The target was RbfA, the 30S ribosome-binding factor of Candidatus Legionella polyplacis. Its site combined a lysine-rich helix, a partly hydrophobic patch at the end of another helix, and the adjoining loops.

Target sequence: MNSDFKRVDRIASVIQRELSILIYKVLDNPKLPKFISITFVKVSKDLSYTKVYFTVCDKNKDLAVEILNHSANYLRHKLSKLLSIYTVPKLCFIYDKNIEYSRRLLKLIENINIVDRTK

Starting antibody Fv: VH: QVQLVQSGAEVRKPGASVTVSCKTSGYTFTDYSIVWVRQAPGQGLEWMGVIFHEDGNAYFAQKFKGRVTLTRDTSTSTVFMELSSLRSDDTAIYYCARNLSSGSGGYYSDTLAFWGQGTLVTVSS VL: DIVMTQSPLSLPVTPGEAASISCRSSQSLLNSKGDSELDWYLQKPGQSPQLLIYLASKRFTGVPHRFSGSGSGTEFTLKISRVEAEDVGVYYCMQDIYLPTFGQGTKVEIK

Predicted complex (target, then binder):
């Protein structure tokens, strides 16, 4: 159970890093928004699927969801060359509606840590 | 035994469209991707796009700006490449090619092991 | 896009001579298994390209042992230990770590 949890977290980190690069290196769709940012990745415990949360600066978030999910199988194929696992999880791209909330929470946690350190 | 047989040479005027077919045999059609590569006269090879085996979706090099369409007919084991809004610099030999292996467990070779004979497309006014 | 640069662009050889062709990529081609996603193709005059070497160093079925590939990461070499008349043509490297791109080609001719 602990080893499965640590492995899932490592896989999620690698997926987040490599997909951030792959989207722009592999997809040639002029309708794809220019500034897609992957905010976090959640891999299922059985490694069968991955939720990929992202934001865009562009008004066309729904089009980005459509294009990324249409391309999910091909991105998964290219990702398989970059991951040291036998079976790459299926990818599902989800727009991150709560990015502002998540950012505020992280700032609050950092401010707590800074106050503790000055004591 | 793997064979890729392409349709015959085509002549078109600028602004028209052309479709080149690639009929495959000797393997399970839906287990392998088909890639299109072109070669202008006196020039090198240029990767154009792929129809991916797993979902039948197509992916393209940026240069073609949505002018290329790839489709497949699994009942006839045939892939079709359509190039629209033709320009004189689209004059080239167009090749279809099949990848080396259908990996299992998510691994898949993009190496181009089997090639069609090529189809000359000439665009002239 | 990954730029693939070949040298030399033209290589005249005498039959029986060794030949060496370089290919350099603008980015690393290493995959997660430590192999490099680099292929070599030969296009003989009037023919379709044919696969020679894949994963930088693996010979495709039926390719003579006089062909060997080496290199890793960004720098690769195709060697022909003893060139034969049938080896005339244009040699291309191709990367497929991302969206595939070809080198510009090296024309090998008999002198």
């Amino acid at each position: 159970m602990n080893s499965d949890f640590k492995r899932v977290d490592r896989i999620a980190s690698v997926i987040q890093r490599e997909l951030s690069i792959l989207i722009y290196k592999v997809l040639d769709n002029p309708k794809l928004p220019k500034f897609i940012s992957i905010t976090f990745v959640k891999v299922s415990k059985d490694l069968s699927y991955t939720k990929v949360y992202f934001t865009v600066c562009d008004k066309n978030k729904d089009l980005a969801v459509e294009i990324l999910n249409h391309s999910a199988n091909y991105l998964r194929h290219k990702l398989s060359k970059l991951l040291s696992i036998y079976t790459v999880p299926k990818l599902c791209f989800i727009y991150d509606k709560n990015i502002e909330y998540s950012r505020r929470l992280l700032k609050l946690i950092e401010n707590i840590n800074i106050v503790d350190r000055t004591k | 035994q793997v064979q890729l047989v392409q349709s015959g040479a085509e002549v078109r005027k600028p602004g028209a469209s052309v479709t080149v077919s690639c009929k495959t045999s000797g393997y399970t059609f839906t287990d392998y991707s088909i890639v299109w590569v072109r070669q202008a006269p006196g020039q090198g090879l240029e990767w154009m796009g792929v129809i991916f085996h797993e979902d039948g979706n197509a992916y393209f090099a940026q240069k073609f700006k949505g002018r290329v369409t790839l489709t497949r007919d699994t009942s006839t084991s045939t892939v079709f490449m359509e190039l629209s809004s033709l320009r004189s610099d689209d004059t080239a030999i167009y090749y279809c090619a099949r990848n080396l292996s259908s990996g299992s467990g998510g691994y898949y070779s993009d190496t181009l092991a089997f090639w069609g004979q090529g189809t000359l497309v000439t665009v002239s006014s | 896009d990954i730029v693939m640069t070949q040298s030399p662009l033209s290589l005249p050889v005498t039959p029986g001579e060794a030949a060496s062709i370089s290919c350099r990529s603008s980015q690393s081609l290493l995959n997660s298994k430590g192999d490099s996603e680099l292929d070599w193709y030969l296009q003989k005059p009037g023919q379709s390209p044919q696969l020679l070497i894949y994963l930088a160093s693996k010979r495709f079925t039926g390719v003579p042992h006089r062909f060997s590939g080496s290199g890793s990461g960004t720098e690769f070499t195709l060697k022909i230990s003893r060139v034969e008349a049938e080896d005339v043509g244009v040699y291309y490297c191709m990367q497929d770590i991302y969206l595939p791109t070809f080198g510009q080609g090296t024309k090998v001719e008999i002198k």

All structures and binding outcomes described here were predicted computationally, not measured. Numbering runs sequentially along each chain; binder residues are marked VH or VL, and unmarked residues belong to the target.

At the start, CDR-H2 lay against H70, N73 and Y74, CDR-H3 met H77, and CDR-L3 covered L22, K25 and V26. Acidic side chains from both VH and VL converged on K81.

## Candidate 1

The first candidate combined VH D55L/G106R/Y107F with VL S32R. VH D55 had hydrogen-bonded to N73, VH G106 and VH Y107 had grazed S80, and VL S32 had hydrogen-bonded to the backbone of K81 and L83. It ranked far lower than the starting design, and no reliable pose emerged. Arginine may have been too bulky and positive for the serine's place beside K81, though any of the substitutions could have contributed.

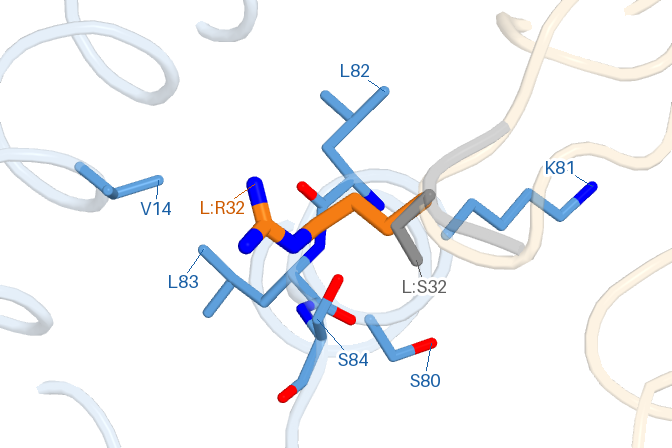
VL S32R laid onto the earlier pose near K81, L82 and L83, with the old side chain gray, the new one orange and target residues blue. Throughout, dashed lines are the polar contacts of just the one model drawn; the text follows the consensus of the predictions, so the two can differ.

## Candidate 2

VH Y59V/G106Y came with VL N31F/I97E. VH Y59 had rested against L27, S71 and Y74 and hydrogen-bonded to the H70 backbone, while VH G106 skimmed S80, VL N31 touched K81 and VL I97 touched L82. The result ranked far worse than the start. With no dependable placement the cause stayed unclear, although phenylalanine may have crowded K81.

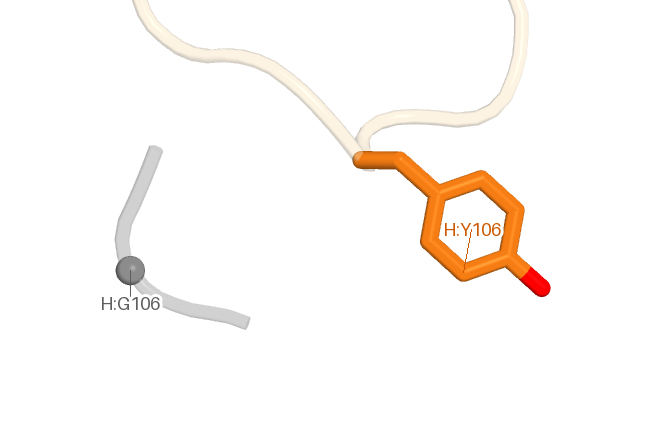
VH G106Y laid onto the earlier pose, with no target residue near enough to draw.

## Candidate 3

VH G106H/Y107E altered the CDR-H3 residues bordering S80, and VL Y98E/L99E altered CDR-L3. There VL Y98 had covered L22, K25 and V26, and VL L99 had leaned on V26. Against the start, this candidate ranked far lower, and its position on the target was uncertain. Charged groups are costly to bury, so glutamates probably suited the L22 and V26 surface poorly despite the lysines nearby.

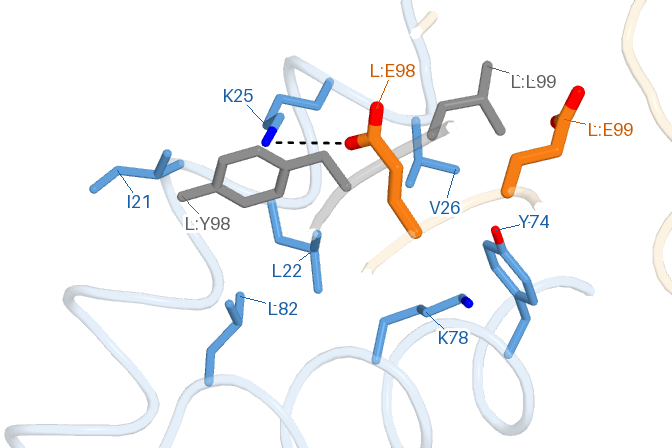
VL Y98E/L99E with target L22, K25, V26 and Y74.

## Candidate 4

VH D55S/Y59V/G105A/G106R replaced the aspartate at N73, the tyrosine beside Y74, and glycines that had brushed Y86 and S80. It ranked lower than the start. The pose moved: VH S55 hydrogen-bonded to N69, VH V59 lay against D62, V65 and E66, and VH A105 and VH R106 made only glancing contacts. VH F52 also lost N73, and VH D110 lost H77. Shortening the CDR-H2 side chains may have removed what held the antibody in register.

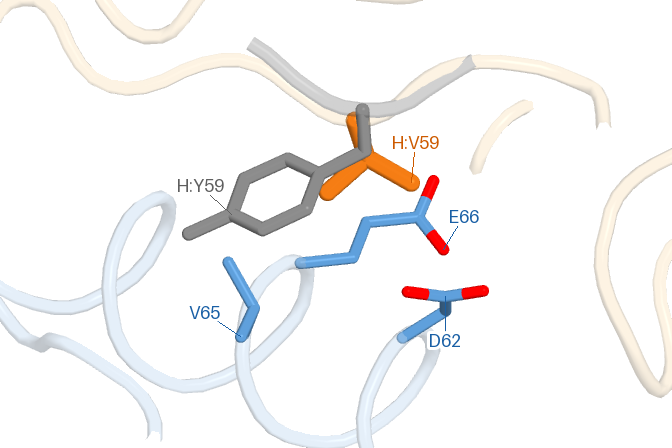
VH Y59V near D62, V65 and E66, with the old binder laid onto the new pose.

## Candidate 5

VL E37D/L99G shortened the glutamate that formed a salt bridge with K81 and removed the leucine side chain touching V26. This pair ranked far worse than the start and gave no trustworthy pose. Aspartate may have fallen short of K81, or glycine may have left V26 uncovered and loosened CDR-L3.

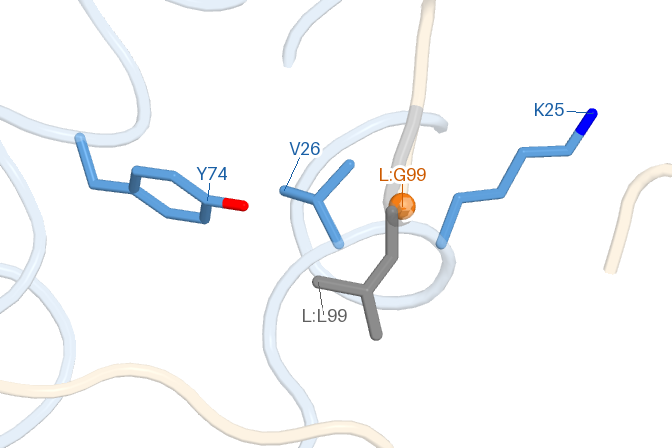
VL L99G with target K25, V26 and Y74.

## Candidate 6

VH Y59P replaced the tyrosine contacting L27, H70, S71 and Y74, while VL I97V trimmed the side chain on L82. The candidate ranked worse, leaving the starting design as the current lead. Its contacts could not be assigned reliably. Proline offers no side-chain hydrogen bond and may also have distorted the CDR-H2 backbone.

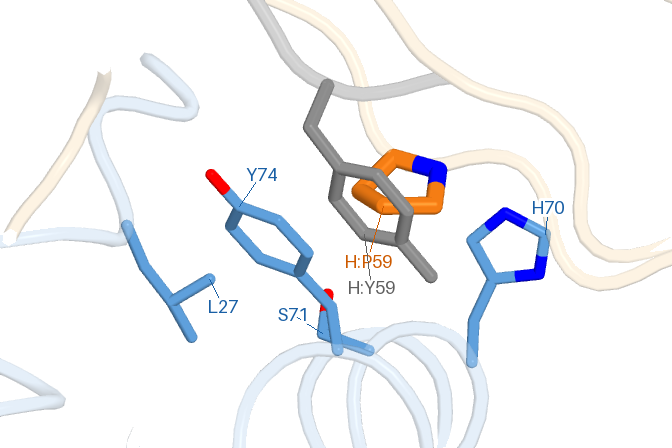
VH Y59P with target L27, H70, S71 and Y74.

## Candidate 7

VH F52M/N99L was paired with VL K33Y/L99N. VH F52 had lain against N73, Y74 and H77, and VL L99 against V26; neither VH N99 nor VL K33 had a persistent target contact. This candidate ranked higher and became the current lead, carrying all four substitutions forward.

VL N99 still touched V26 and now hydrogen-bonded to its backbone and to Y74. VL Y33 reached S84 and hydrogen-bonded to the backbone of L83 and I85. VH M52 kept Y74 and H77, while VH L99 made no lasting contact. Elsewhere, VH Y108 gained a backbone hydrogen bond to S80, VL D96 lost one to K78, and packing was lost between VH D110 and H77 and between VL I97 and L82. The new VL hydrogen bonds plausibly outweighed these losses, but no substitution was isolated.

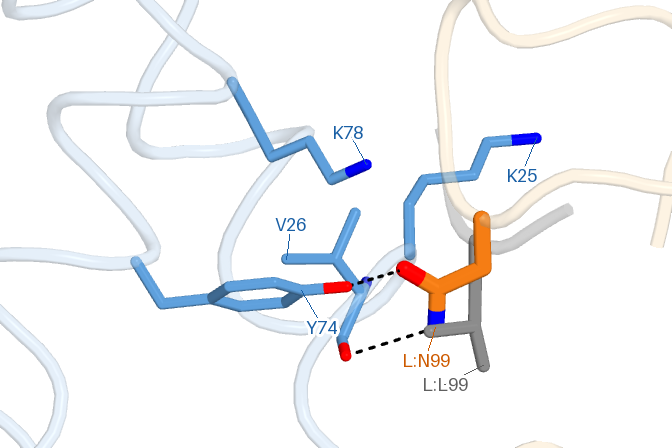
VL L99N with target K25, V26, Y74 and K78.

## Candidate 8

VL Y33K/N99P restored lysine where tyrosine had met L83, S84 and I85, and replaced the asparagine bonded to V26 and Y74. It ranked far lower than the current lead, without a credible pose. Proline could not reproduce the amide's hydrogen bonds and may have bent CDR-L3, while reverting to lysine probably gave up the loop contacts.

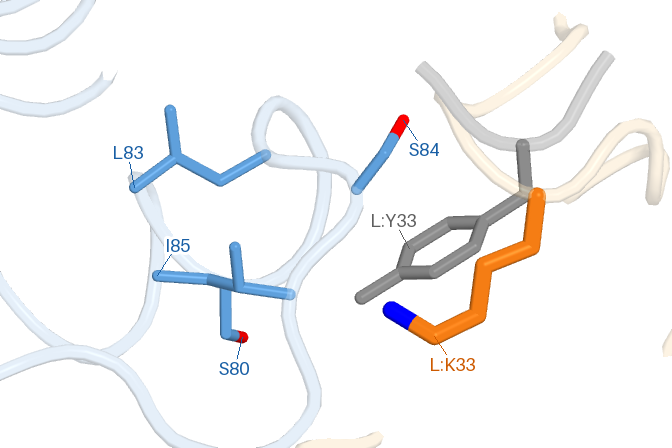
VL Y33K with target S80, L83, S84 and I85.

## Candidate 9

VH G105R accompanied VL Q27I/I97E/Y98S. VL Q27 had hydrogen-bonded to K25, and VL Y98 had covered L22, K25 and V26. VH G105 had only grazed Y86, as VL I97 had K81 and L82. The combination ranked far worse than the current lead and could not be placed with confidence. Losing both the aromatic ring and the glutamine around K25 was a plausible cause.

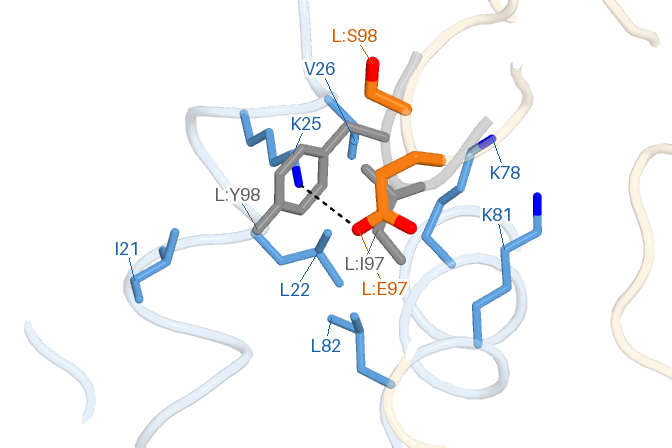
VL Y98S/I97E with target L22, K25, V26, K81 and L82.

## Candidate 10

VH D55M replaced the hydrogen-bond partner of N73, and VL N31H enlarged a residue resting on K81. Together they ranked far lower than the current lead. No dependable structure resulted, but methionine was probably a poor partner for the N73 amide, and histidine may have fitted badly beside K81.

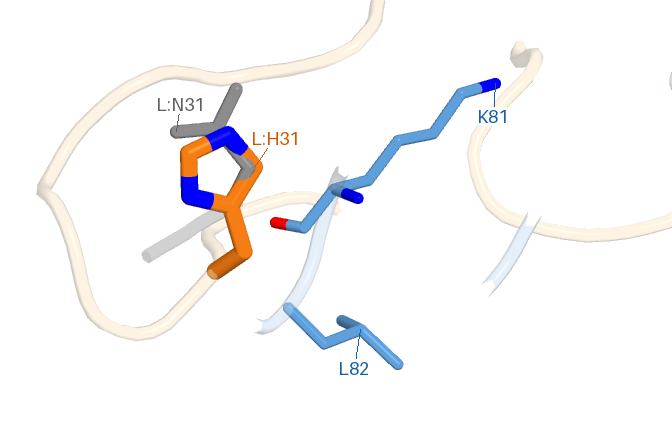
VL N31H laid onto the earlier pose beside K81 and L82.

## Candidate 11

VH D55T and VL E37D changed the aspartate bonded to N73 and the glutamate lying against K81. The candidate ranked far worse than the current lead, with its pose unresolved. As in candidate 5, the shorter VL acid may have lacked reach, although threonine could equally have failed to replace aspartate at N73.

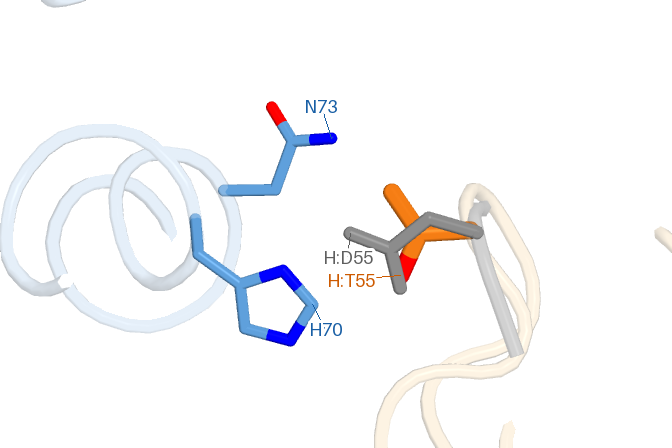
VH D55T with target H70 and N73.

## Candidate 12

VH Y59E exchanged the tyrosine at L27, H70, S71 and Y74 for an acid, and VL L29V shortened a CDR-L1 residue with no regular target contact. The pair ranked better, and both substitutions passed into the current lead.

VH E59 hydrogen-bonded to S71 and still lay against Y74. VH E54 gained a hydrogen bond to H77, and the backbones of VH Y108 and VL D96 bonded to K81 and K78 respectively, while VH N57 lost its bond to H70. The ring at VH 59 was therefore dispensable. Glutamate perhaps supplied reach and polarity that valine and proline lacked, though VL V29 may have helped indirectly.

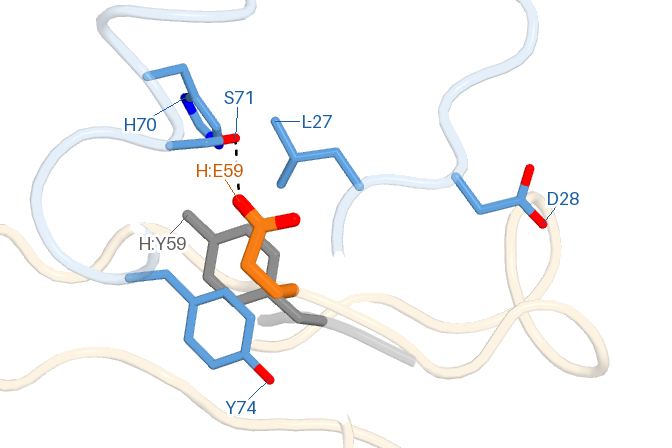
VH Y59E with target L27, H70, S71 and Y74.

## Candidate 13

VH T111A changed a CDR-H3 residue that had no consistent target contact, and VL Y98F removed the hydroxyl from the ring on L22, K25 and V26. This candidate ranked higher and took over as the current lead.

VL F98 preserved that packing and the backbone hydrogen bond to K78, so the hydroxyl appeared unnecessary. In CDR-H3, VH G105 formed a backbone-to-backbone hydrogen bond with V88, and VH D110 gained packing and a hydrogen bond at H77. VH E54 lost its bond to H77, and VH Y108 its backbone bonds to S80 and K81. Alanine may have let the loop settle differently, but the contacts did not show which substitution mattered.

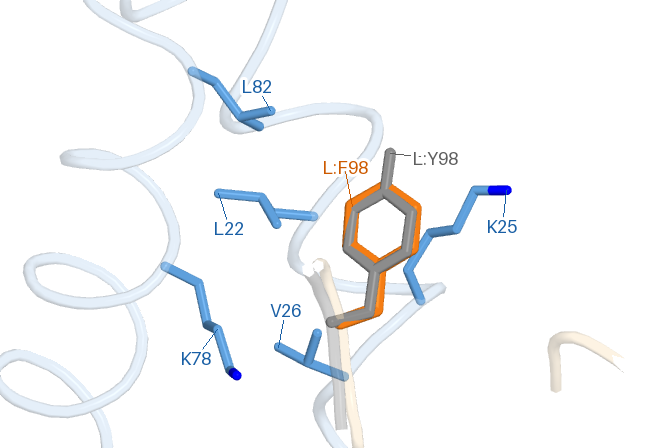
VL Y98F with target L22, K25, V26 and K78.

## Candidate 14

VH G105L/Y107A/D110G was combined with VL Y33D. VH G105 had bonded to V88, VH Y107 had touched K81, and VH D110 had engaged H77 while forming salt bridges with K78 and K81. VL Y33 had hydrogen-bonded to the S80 and L83 backbone. Compared with the current lead, it ranked far worse.

VH L105 rested on Y86, but VH A107 made no stable contact, and VH G110 and VL D33 only brushed K81 and S84 respectively. A new salt bridge from VL D96 to K78 did not compensate. Removing the acid from this basic patch was a likely cost, alongside the lost tyrosines.

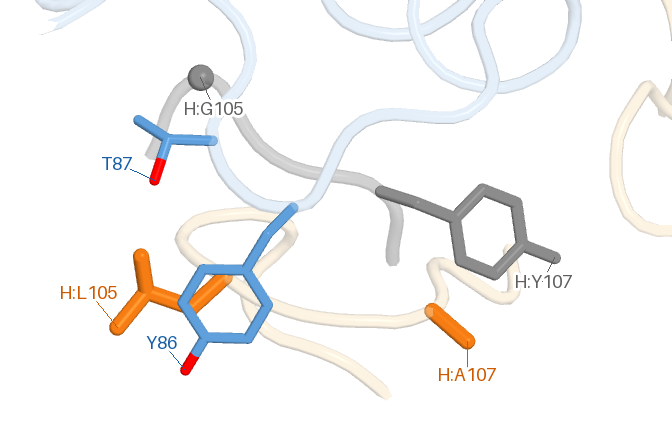
VH G105L/Y107A near Y86 and T87, with the old binder laid onto the new pose.

## Candidate 15

VH N57T/G105P/Y108R replaced residues hydrogen-bonded to H70, V88 and H77 respectively, and VL N31A shortened a neighbor of K81. It ranked lower than the current lead. VH T57 touched H70 without the hydrogen bond, VH P105 skimmed Y86 and T87, and VH R108 grazed S80 and K81. VL A31 stayed on K81, but VH Y107 left it, and CDR-L1 lost hydrogen bonds to S80 and S84. Proline, which lacks a backbone NH, may have prevented pairing with V88, and arginine probably suited the basic helix poorly.

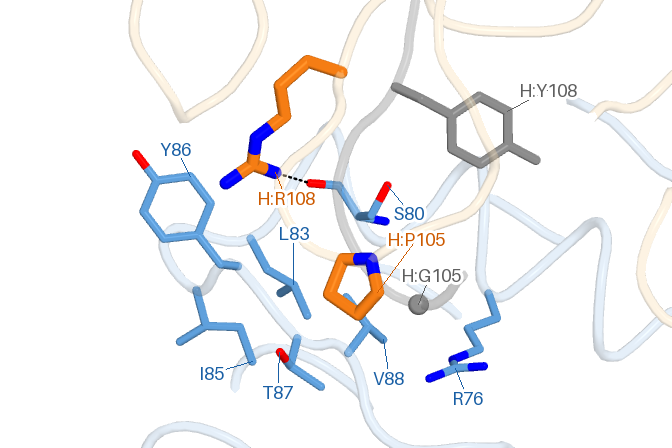
VH Y108R/G105P with target R76, S80, Y86, T87 and V88.

## Candidate 16

VH D55A/Y108T and VL Q27R/I97G replaced the hydrogen-bond partners of N73, H77 and K25, along with an isoleucine resting on K81. This set ranked far lower than the current lead and yielded no reliable pose. The smaller side chains probably gave up contacts across the site, and arginine may have been repelled by K25.

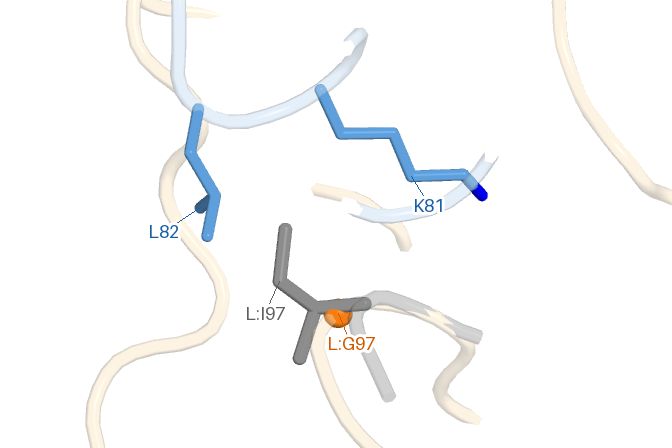
VL I97G laid onto the earlier pose beside K81 and L82.

## The resulting design

Candidate 13 was the best overall and ranked far higher than the start, with a confidently predicted interface. It carried VH F52M/Y59E/N99L/T111A and VL L29V/K33Y/Y98F/L99N.

Final sequence: VH: QVQLVQSGAEVRKPGASVTVSCKTSGYTFTDYSIVWVRQAPGQGLEWMGVIMHEDGNAEFAQKFKGRVTLTRDTSTSTVFMELSSLRSDDTAIYYCARLLSSGSGGYYSDALAFWGQGTLVTVSS VL: DIVMTQSPLSLPVTPGEAASISCRSSQSVLNSYGDSELDWYLQKPGQSPQLLIYLASKRFTGVPHRFSGSGSGTEFTLKISRVEAEDVGVYYCMQDIFNPTFGQGTKVEIK

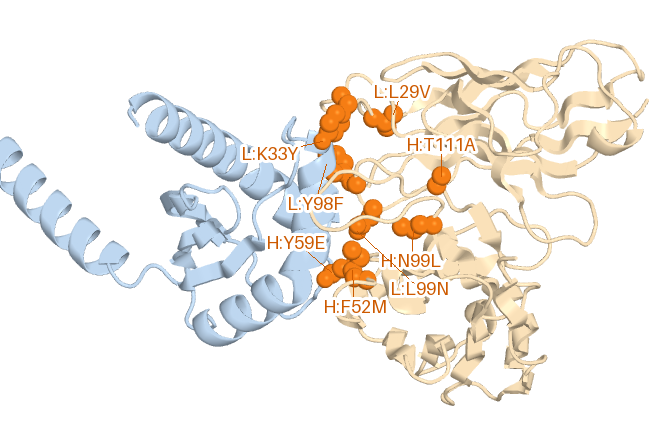
The whole final complex, with the target pale blue, the binder pale orange and side chains that differ from the start as orange spheres.

## What the predictions favored

Substitutions always came in groups, so each preference remained an inference. The predictions favored acids facing the basic helix: VH D110 at H77, K78 and K81, with VL E37 and VL D96 also at K81. The patch of L22, K25 and V26 suited an aromatic ring at VL 98, an amide at VL 99 that could both pack and hydrogen-bond, and glutamine at VL 27.

Along H70 to Y74, the favored design used polar VH D55, VH N57 and VH E59, with hydrophobic VH V50 and VH M52 against Y74. From H77 to V88, it used tyrosines at VH 107, VH 108 and VL 33, and small residues, VL S32 and VH G105, that paired with the target backbone.

The predictions disfavored candidates that replaced VH D55, shortened VL E37, removed the acid at VH 110, or enlarged VL N31, VL S32 or the glycines at VH 105 and VH 106. They also argued against prolines in the contact loops, arginines near the target's lysines, and acids on the hydrophobic surface around V26.